A nanobody against a cyanobacterial tetratricopeptide repeat protein

The starting design was a 125-residue nanobody with all three CDR loops resting on a largely helical surface of its target, a tetratricopeptide repeat protein from Cyanophyceae. The structures and effects on binding described here were all computed, and none was measured. Numbering is sequential along each chain, without an antibody scheme.

Target sequence: IEDYNQAIRLDSNYALAYNNRGIARHDLGDLEAAIEDYNQAIRLDSNYAHAYYNRGIAYRQLGEKAKALDSFRQAATLYQQQGRTEDYQDARNRIRELQE

Starting nanobody: QVQLVESGGGLVQAGGSLRLACIASGRPKYIPASAWFRQAPGKEREFVAAIRWSSGSTYYGESVKGRFTISRDNAKNTVYLQMNRLKPEDTAVYFCAARLLAGGGVEVEEGYAFWGQGTQVTVSS

In CDR1, Tyr30 and Pro32 lay against the target's Asp90. In CDR2, Arg52 formed salt bridges with the target's Glu86, Asp87 and Asp90, while Ser55 and Ser57 hydrogen-bonded to Glu86. CDR3 set Leu101 and Ala102 against the target's helices around Ile23 and Asn54. Each trial altered the reference, meaning the best design up to that point, and was compared with it.

Trial 1 combined p.Leu101Pro and p.Glu110Trp in CDR3. Leu101 had packed against the target's Ile23, His26, Asn54 and Ile57, whereas Glu110 only grazed Ile23, Ala24 and Asp27. With these substitutions, engagement was predicted to be severely impaired. No reliable pose emerged. Proline shortens the side chain and constrains the backbone, which may have spoiled the leucine's fit, though the tryptophan could also have contributed.

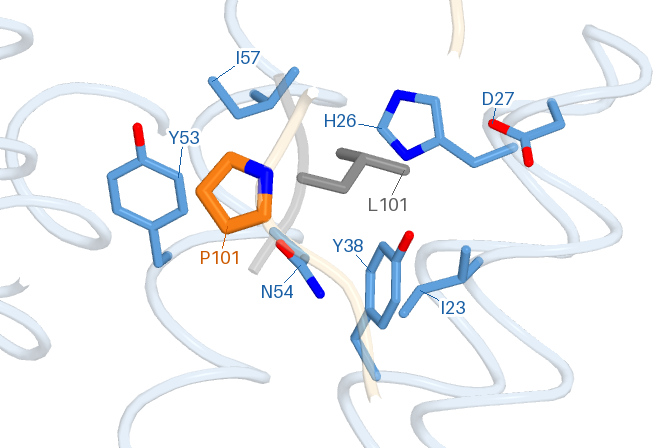
The p.Leu101Pro variant laid onto the earlier pose near target Ile23, His26, Asn54 and Ile57, with the old side chain gray, the new one orange and target residues blue. The close-ups each come from a single predicted structure, whose polar contacts are dashed; some don't hold up in repeat predictions, and the text doesn't count them.

Trial 2 brought together p.Ser54Thr in CDR2 with p.Leu101Lys and p.Tyr112Asn in CDR3. Besides the well-packed leucine, it replaced a serine that brushed the target's Glu86, Gln89 and Asp90 and a tyrosine that skimmed Asp27. The computed effect on binding was unfavorable. The complex could not be placed with confidence. A charged lysine between the target's isoleucines is a plausible cause, but it was not tested alone.

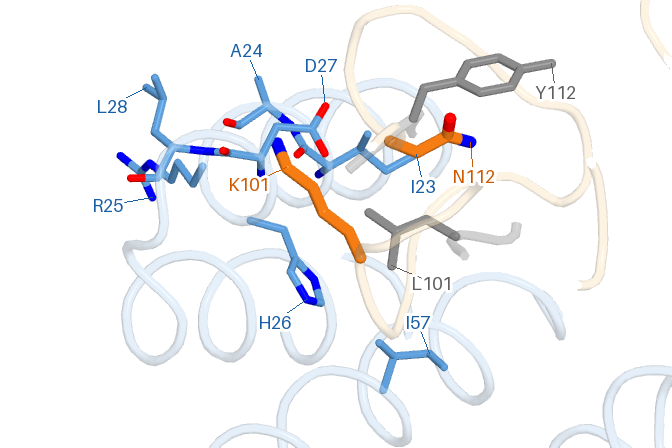
The p.Leu101Lys and p.Tyr112Asn substitutions laid onto the earlier pose near target Ile23, His26, Asp27 and Ile57.

Trial 3 paired p.Tyr30Arg in CDR1 with p.Gly103Phe in CDR3. Tyr30 had packed on the target's Asp90 and Asn93, hydrogen-bonding to Asp90 and, through a backbone contact, to Arg94. Gly103 lay lightly against Asn19, Ile23 and His50. Predicted binding was far worse than that of the reference. The pose was uncertain, leaving open whether the trouble was a positive charge near the target's Arg94, a ring in place of glycine, or both.

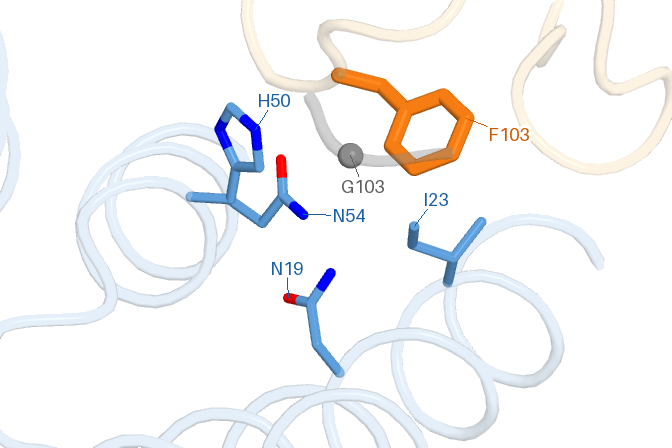
The p.Gly103Phe substitution laid onto the earlier pose near target Asn19, Ile23, His50 and Asn54.

Trial 4 made p.Tyr30Phe and p.Pro32Ile in CDR1 and p.Leu100Gln in CDR3. Tyr30 and Pro32 had shared the target's Asp90, and Leu100 was in marginal contact with Tyr53, Ile57, Arg60 and Arg94. The nanobody was expected to engage better, and this variant became the reference. Phe30 now packed on the target's Ile57 and Arg94, Ile32 stayed on Asp90, and Gln100 remained peripheral. At the target's Asp27, packing by the nanobody's Ala113 replaced a backbone hydrogen bond from Gly111. Losing the hydroxyl may have let the ring find a less polar seat, although the credit belongs to the substitutions as a set.

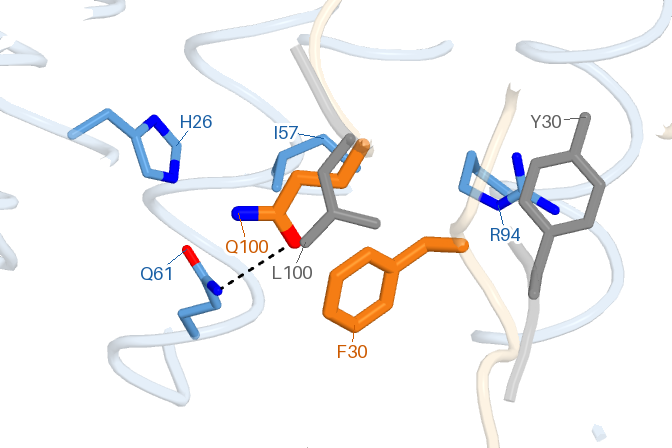
The p.Tyr30Phe and p.Leu100Gln substitutions, with the old binder laid onto the new pose, near target His26, Ile57, Gln61 and Arg94.

Trial 5 tested p.Arg52Met, at the CDR2 residue that bridged the target's Glu86, Asp87 and Asp90. The modelled effect was unfavorable. Methionine still packed on Glu86, and the nanobody's Phe30 gained a backbone hydrogen bond to Arg94, but the salt bridges were gone. A long neutral chain apparently could not stand in for a positive charge among these carboxylates.

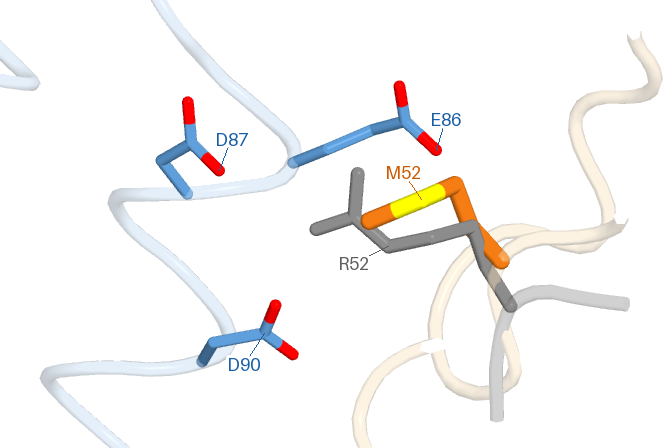
The p.Arg52Met substitution beside target Glu86, Asp87 and Asp90.

Trial 6 introduced p.Gln100Tyr in CDR3, where the glutamine only just reached the target's His26, Tyr53, Ile57 and Gln61. Predicted binding was better than that of the reference, and the tyrosine was carried forward. Its ring packed on His26 and Ile57 and its hydrogen bond went to Asp27, while the nanobody's Ala113 lost contact with that aspartate. Tyrosine probably suited this mixed surface by offering both a broad face and a polar tip, which leucine and glutamine did not.

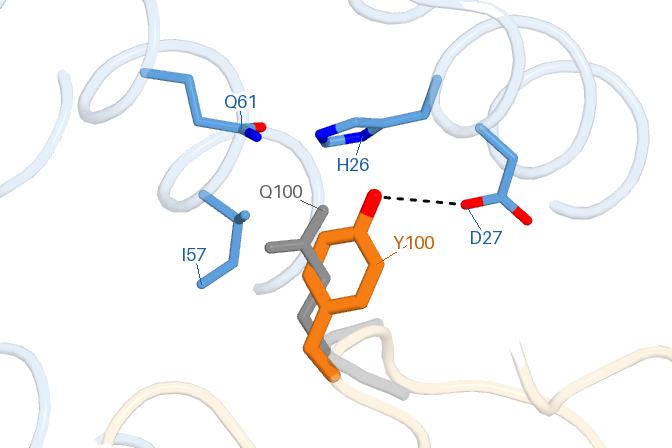
The p.Gln100Tyr substitution beside target His26, Asp27, Ile57 and Gln61.

Trial 7 tried p.Arg52Pro, replacing the arginine that packed on the target's Glu86 and paired with the acidic cluster. Engagement was predicted to be impaired. Proline made no lasting contact. The nanobody's Ala102 gained a backbone hydrogen bond to Asn19, but Phe30 left the target's Arg60, Tyr59 left Glu86 and Tyr100 left His26. As with methionine, the missing charge is the simplest explanation, perhaps compounded by a stiffer backbone.

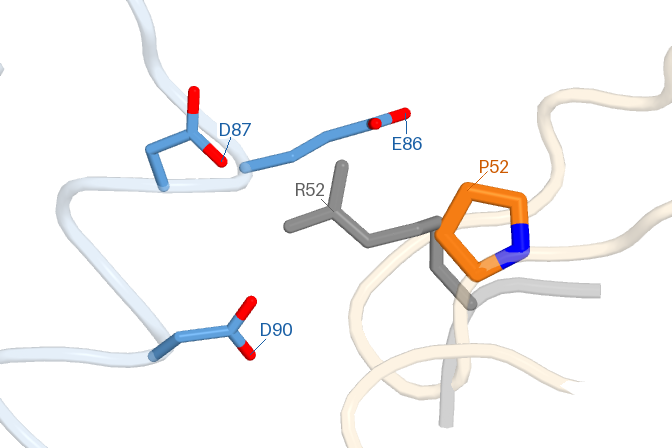
The p.Arg52Pro substitution beside target Glu86, Asp87 and Asp90.

Trial 8 made p.Ser57Phe in CDR2, at a serine hydrogen-bonded to the target's Glu86. The computed effect was essentially null, and the reference stayed. Phenylalanine packed on Glu86, which lost its salt bridge to Arg52 and its contacts with Ser55 and Tyr59 of the nanobody. The new packing may have roughly offset those losses.

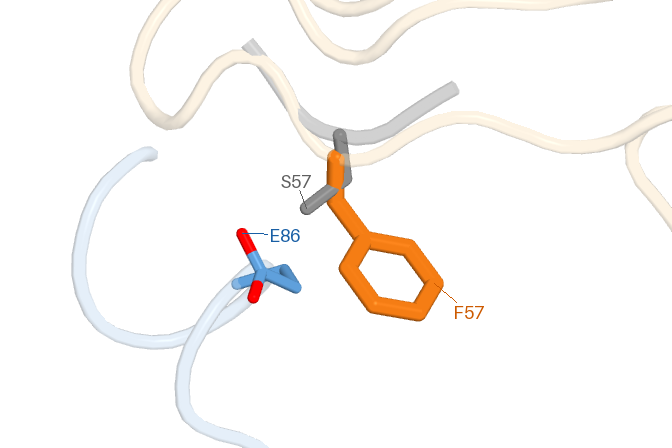
The p.Ser57Phe substitution beside target Glu86.

Trial 9 combined p.Ser55Tyr in CDR2 with p.Gly104Tyr in CDR3. Ser55 had packed on and hydrogen-bonded to the target's Glu86, and Gly104 had no consistent partner. Modelled binding was far better than that of the reference, and both substitutions were kept. Tyr55 spread over the target's Thr85, Glu86 and Gln89, and Tyr104 covered Asn20 and Ile23. The nanobody's Tyr55 and Gly56 made backbone hydrogen bonds to Glu86, and Ser54 bonded to Asn93. In exchange, Arg52 lost its salt bridge and Tyr59 its hydrogen bond to Glu86, and Ala102 came off the target's Tyr53. The rings probably helped by covering more surface at both ends of the site, though their shares cannot be separated.

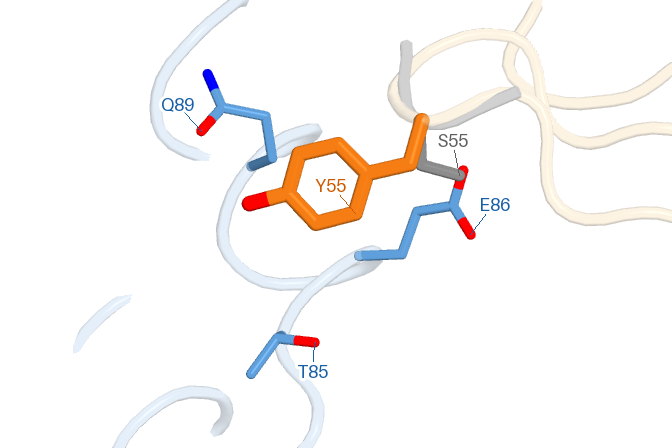
The p.Ser55Tyr substitution beside target Thr85, Glu86 and Gln89.

Trial 10 tested p.Gly103Asn alone, at the CDR3 glycine that grazed the target's Asn19, Tyr48 and His50. Engagement was expected to suffer severely. Asn103 packed on the target's Ile23, and the nanobody's Tyr104 lost its place there. Farther away, the hydrogen bonds from Ser54 to Asn93 and Gly56 to Glu86 disappeared. Despite touching so little, glycine seemed to provide room or a backbone shape that the loop needed.

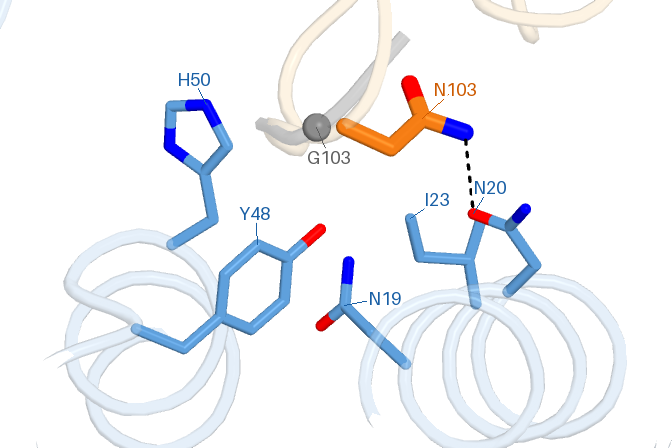
The p.Gly103Asn substitution beside target Asn19, Asn20, Ile23, Tyr48 and His50.

Trial 11 paired p.Gly56Asp in CDR2 with p.Gly103Arg. Gly56 had made a backbone hydrogen bond to the target's Glu86, and Gly103 had its light contacts around Asn19. The predicted effect was strongly unfavorable. The pose shifted, with Arg103 on the target's Ile23 and Asp56 lacking a steady partner. The nanobody's Tyr55 lost Gln89 and its bond to Glu86, and Ser54 lost Asn93. Crowding at position 103 would fit the previous trial, and an aspartate near the target's Glu86 may have added repulsion.

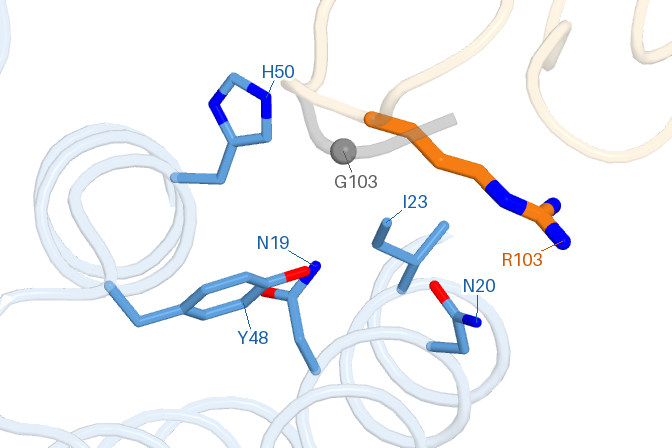
The p.Gly103Arg substitution beside target Asn19, Asn20, Ile23, Tyr48 and His50.

Trial 12 made p.Tyr55Leu, p.Leu101Trp and p.Gly103Lys. Tyr55 had covered the target's Thr85, Glu86 and Gln89, Leu101 sat between Ile23 and Ile57, and Gly103 skirted Asn19, Tyr48 and His50. Computed binding was far worse than that of the reference. There was no dependable pose to inspect. A side chain at position 103 might have sufficed, so this says little about the other substitutions individually.

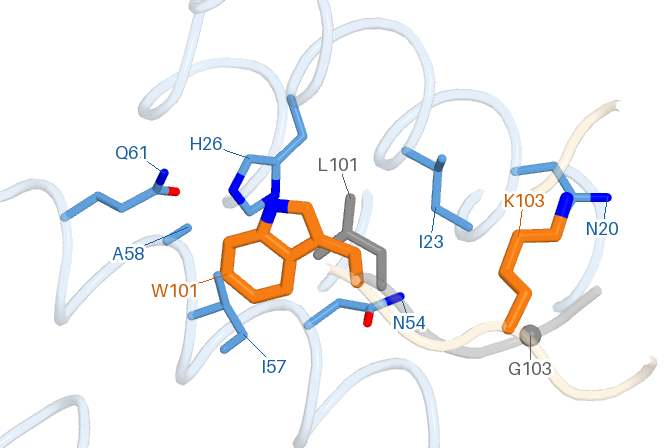
The p.Leu101Trp and p.Gly103Lys substitutions laid onto the earlier pose near target Asn20, Ile23, His26, Asn54 and Ile57.

Trial 13 reversed a charge in CDR1 with p.Lys29Asp, where the lysine had a backbone hydrogen bond to the target's Arg94. Engagement was predicted to be about preserved, and the reference was retained. Asp29 kept that bond, though it lay near the like-charged Glu97 of the target, and the nanobody's Ser54 lost its bond to Asn93. The side chain at position 29 presumably mattered little because the contact ran through the backbone.

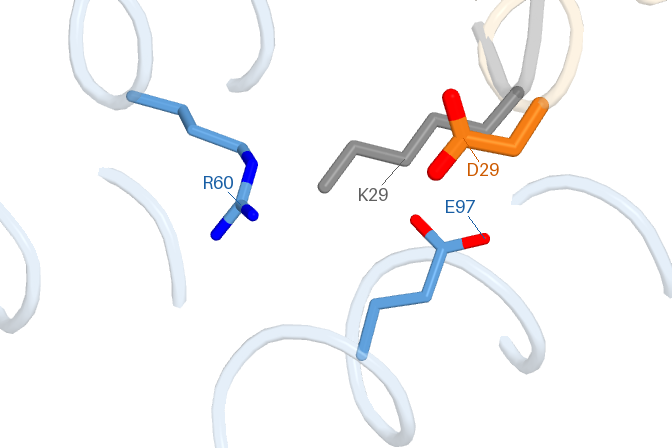
The p.Lys29Asp substitution beside target Arg60 and Glu97.

Trial 14 combined p.Ile32His, p.Leu101Gln and p.Tyr104Leu. Ile32 had rested on the target's Asp90, Leu101 on Ile23, His26, Asn54 and Ile57, and Tyr104 on Asn20 and Ile23. The modelled effect was strongly unfavorable. His32 hydrogen-bonded to Asp90 and Gln101 to Asp27, but Gln101 no longer reached Ile57 and Leu104 kept only Ile23. The nanobody's Tyr55 lost much of its hold, although Arg52, Ser54 and Ala102 gained contacts. New polar bonds apparently did not repay the lost packing.

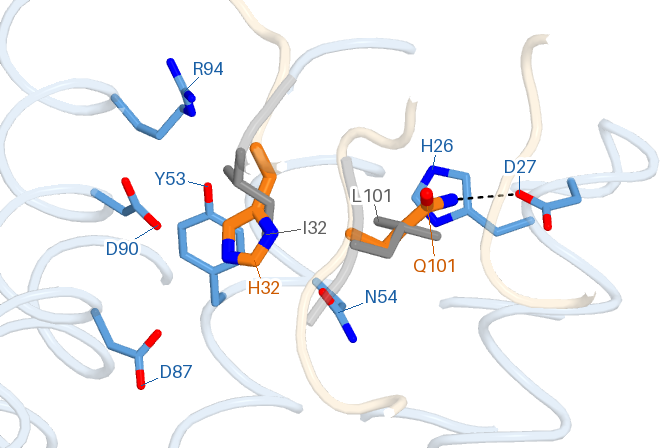
The p.Leu101Gln and p.Ile32His substitutions near target His26, Asp27, Asn54 and Asp90.

Trial 15 changed the same positions with p.Ile32Thr, p.Leu101Pro and p.Tyr104Phe, replacing the residues packed on the target's Asp90, between Ile23 and Ile57, and over Asn20. Predicted binding was far worse than that of the reference. No convincing pose was found. Proline at position 101, shared with trial 1, is the natural suspect, though it was never isolated.

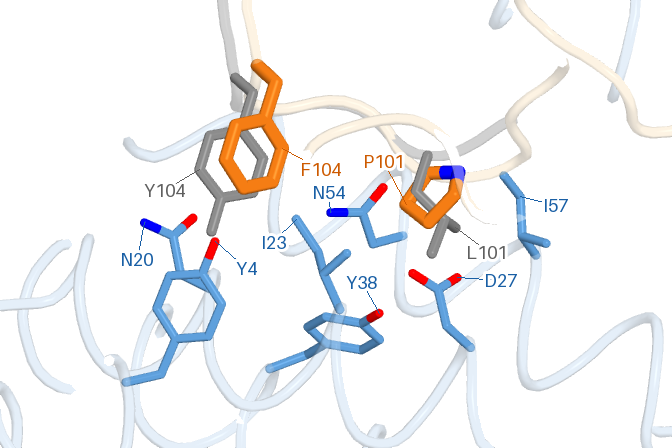
The p.Leu101Pro and p.Tyr104Phe substitutions laid onto the earlier pose near target Asn20, Ile23, Asn54 and Ile57.

Trial 16 tested p.Ser54Val in CDR2, where the serine packed on the target's Glu86 and Gln89 and hydrogen-bonded to Asp90 and Asn93. Engagement was expected to stay much the same, and the reference stood. Valine packed on Gln89 and Asn93. The target's Glu86 regained the nanobody's Arg52 salt bridge and Tyr59 hydrogen bond while losing the backbone bonds to Tyr55 and Gly56, which looks like an even trade.

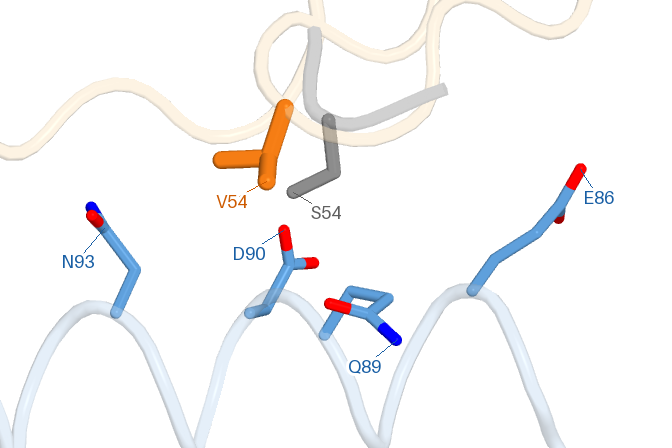
The p.Ser54Val substitution beside target Glu86, Gln89, Asp90 and Asn93.

The best design overall came from trial 9, carrying p.Tyr30Phe, p.Pro32Ile, p.Ser55Tyr, p.Leu100Tyr and p.Gly104Tyr relative to the start. It was predicted to bind far better than the starting nanobody, with a confidently modelled interface.

Final nanobody: QVQLVESGGGLVQAGGSLRLACIASGRPKFIIASAWFRQAPGKEREFVAAIRWSYGSTYYGESVKGRFTISRDNAKNTVYLQMNRLKPEDTAVYFCAARYLAGYGVEVEEGYAFWGQGTQVTVSS

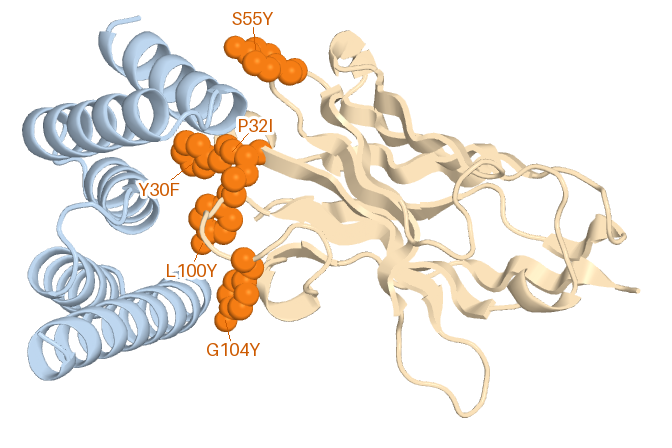
The whole final complex, with the target pale blue, the binder pale orange and side chains that differ from the start as orange spheres.

The predictions favored a binder that holds two patches of this target. At the acidic patch of Glu86, Asp87 and Asp90, they favored the positive charge of the binder's Arg52, with Tyr55 lying across the target's Thr85 and Gln89. At the patch around Ile23, His26 and Ile57, they favored the binder's nonpolar Leu101, flanked by Tyr100 reaching the target's Asp27 and Tyr104 covering Asn20, with Ala102 making backbone bonds to Asn19 and Asn54. In between, the binder's Phe30 and Ile32 packed on the target's Arg60 and Asp90. Support for positions 30, 32, 55, 101 and 104 came only from combined substitutions, while binder positions 29, 54 and 57 each tolerated the single change tried alone. The predictions argued against removing the charge at position 52, putting a side chain on Gly103, replacing Leu101, or giving up broad packing merely to add hydrogen bonds.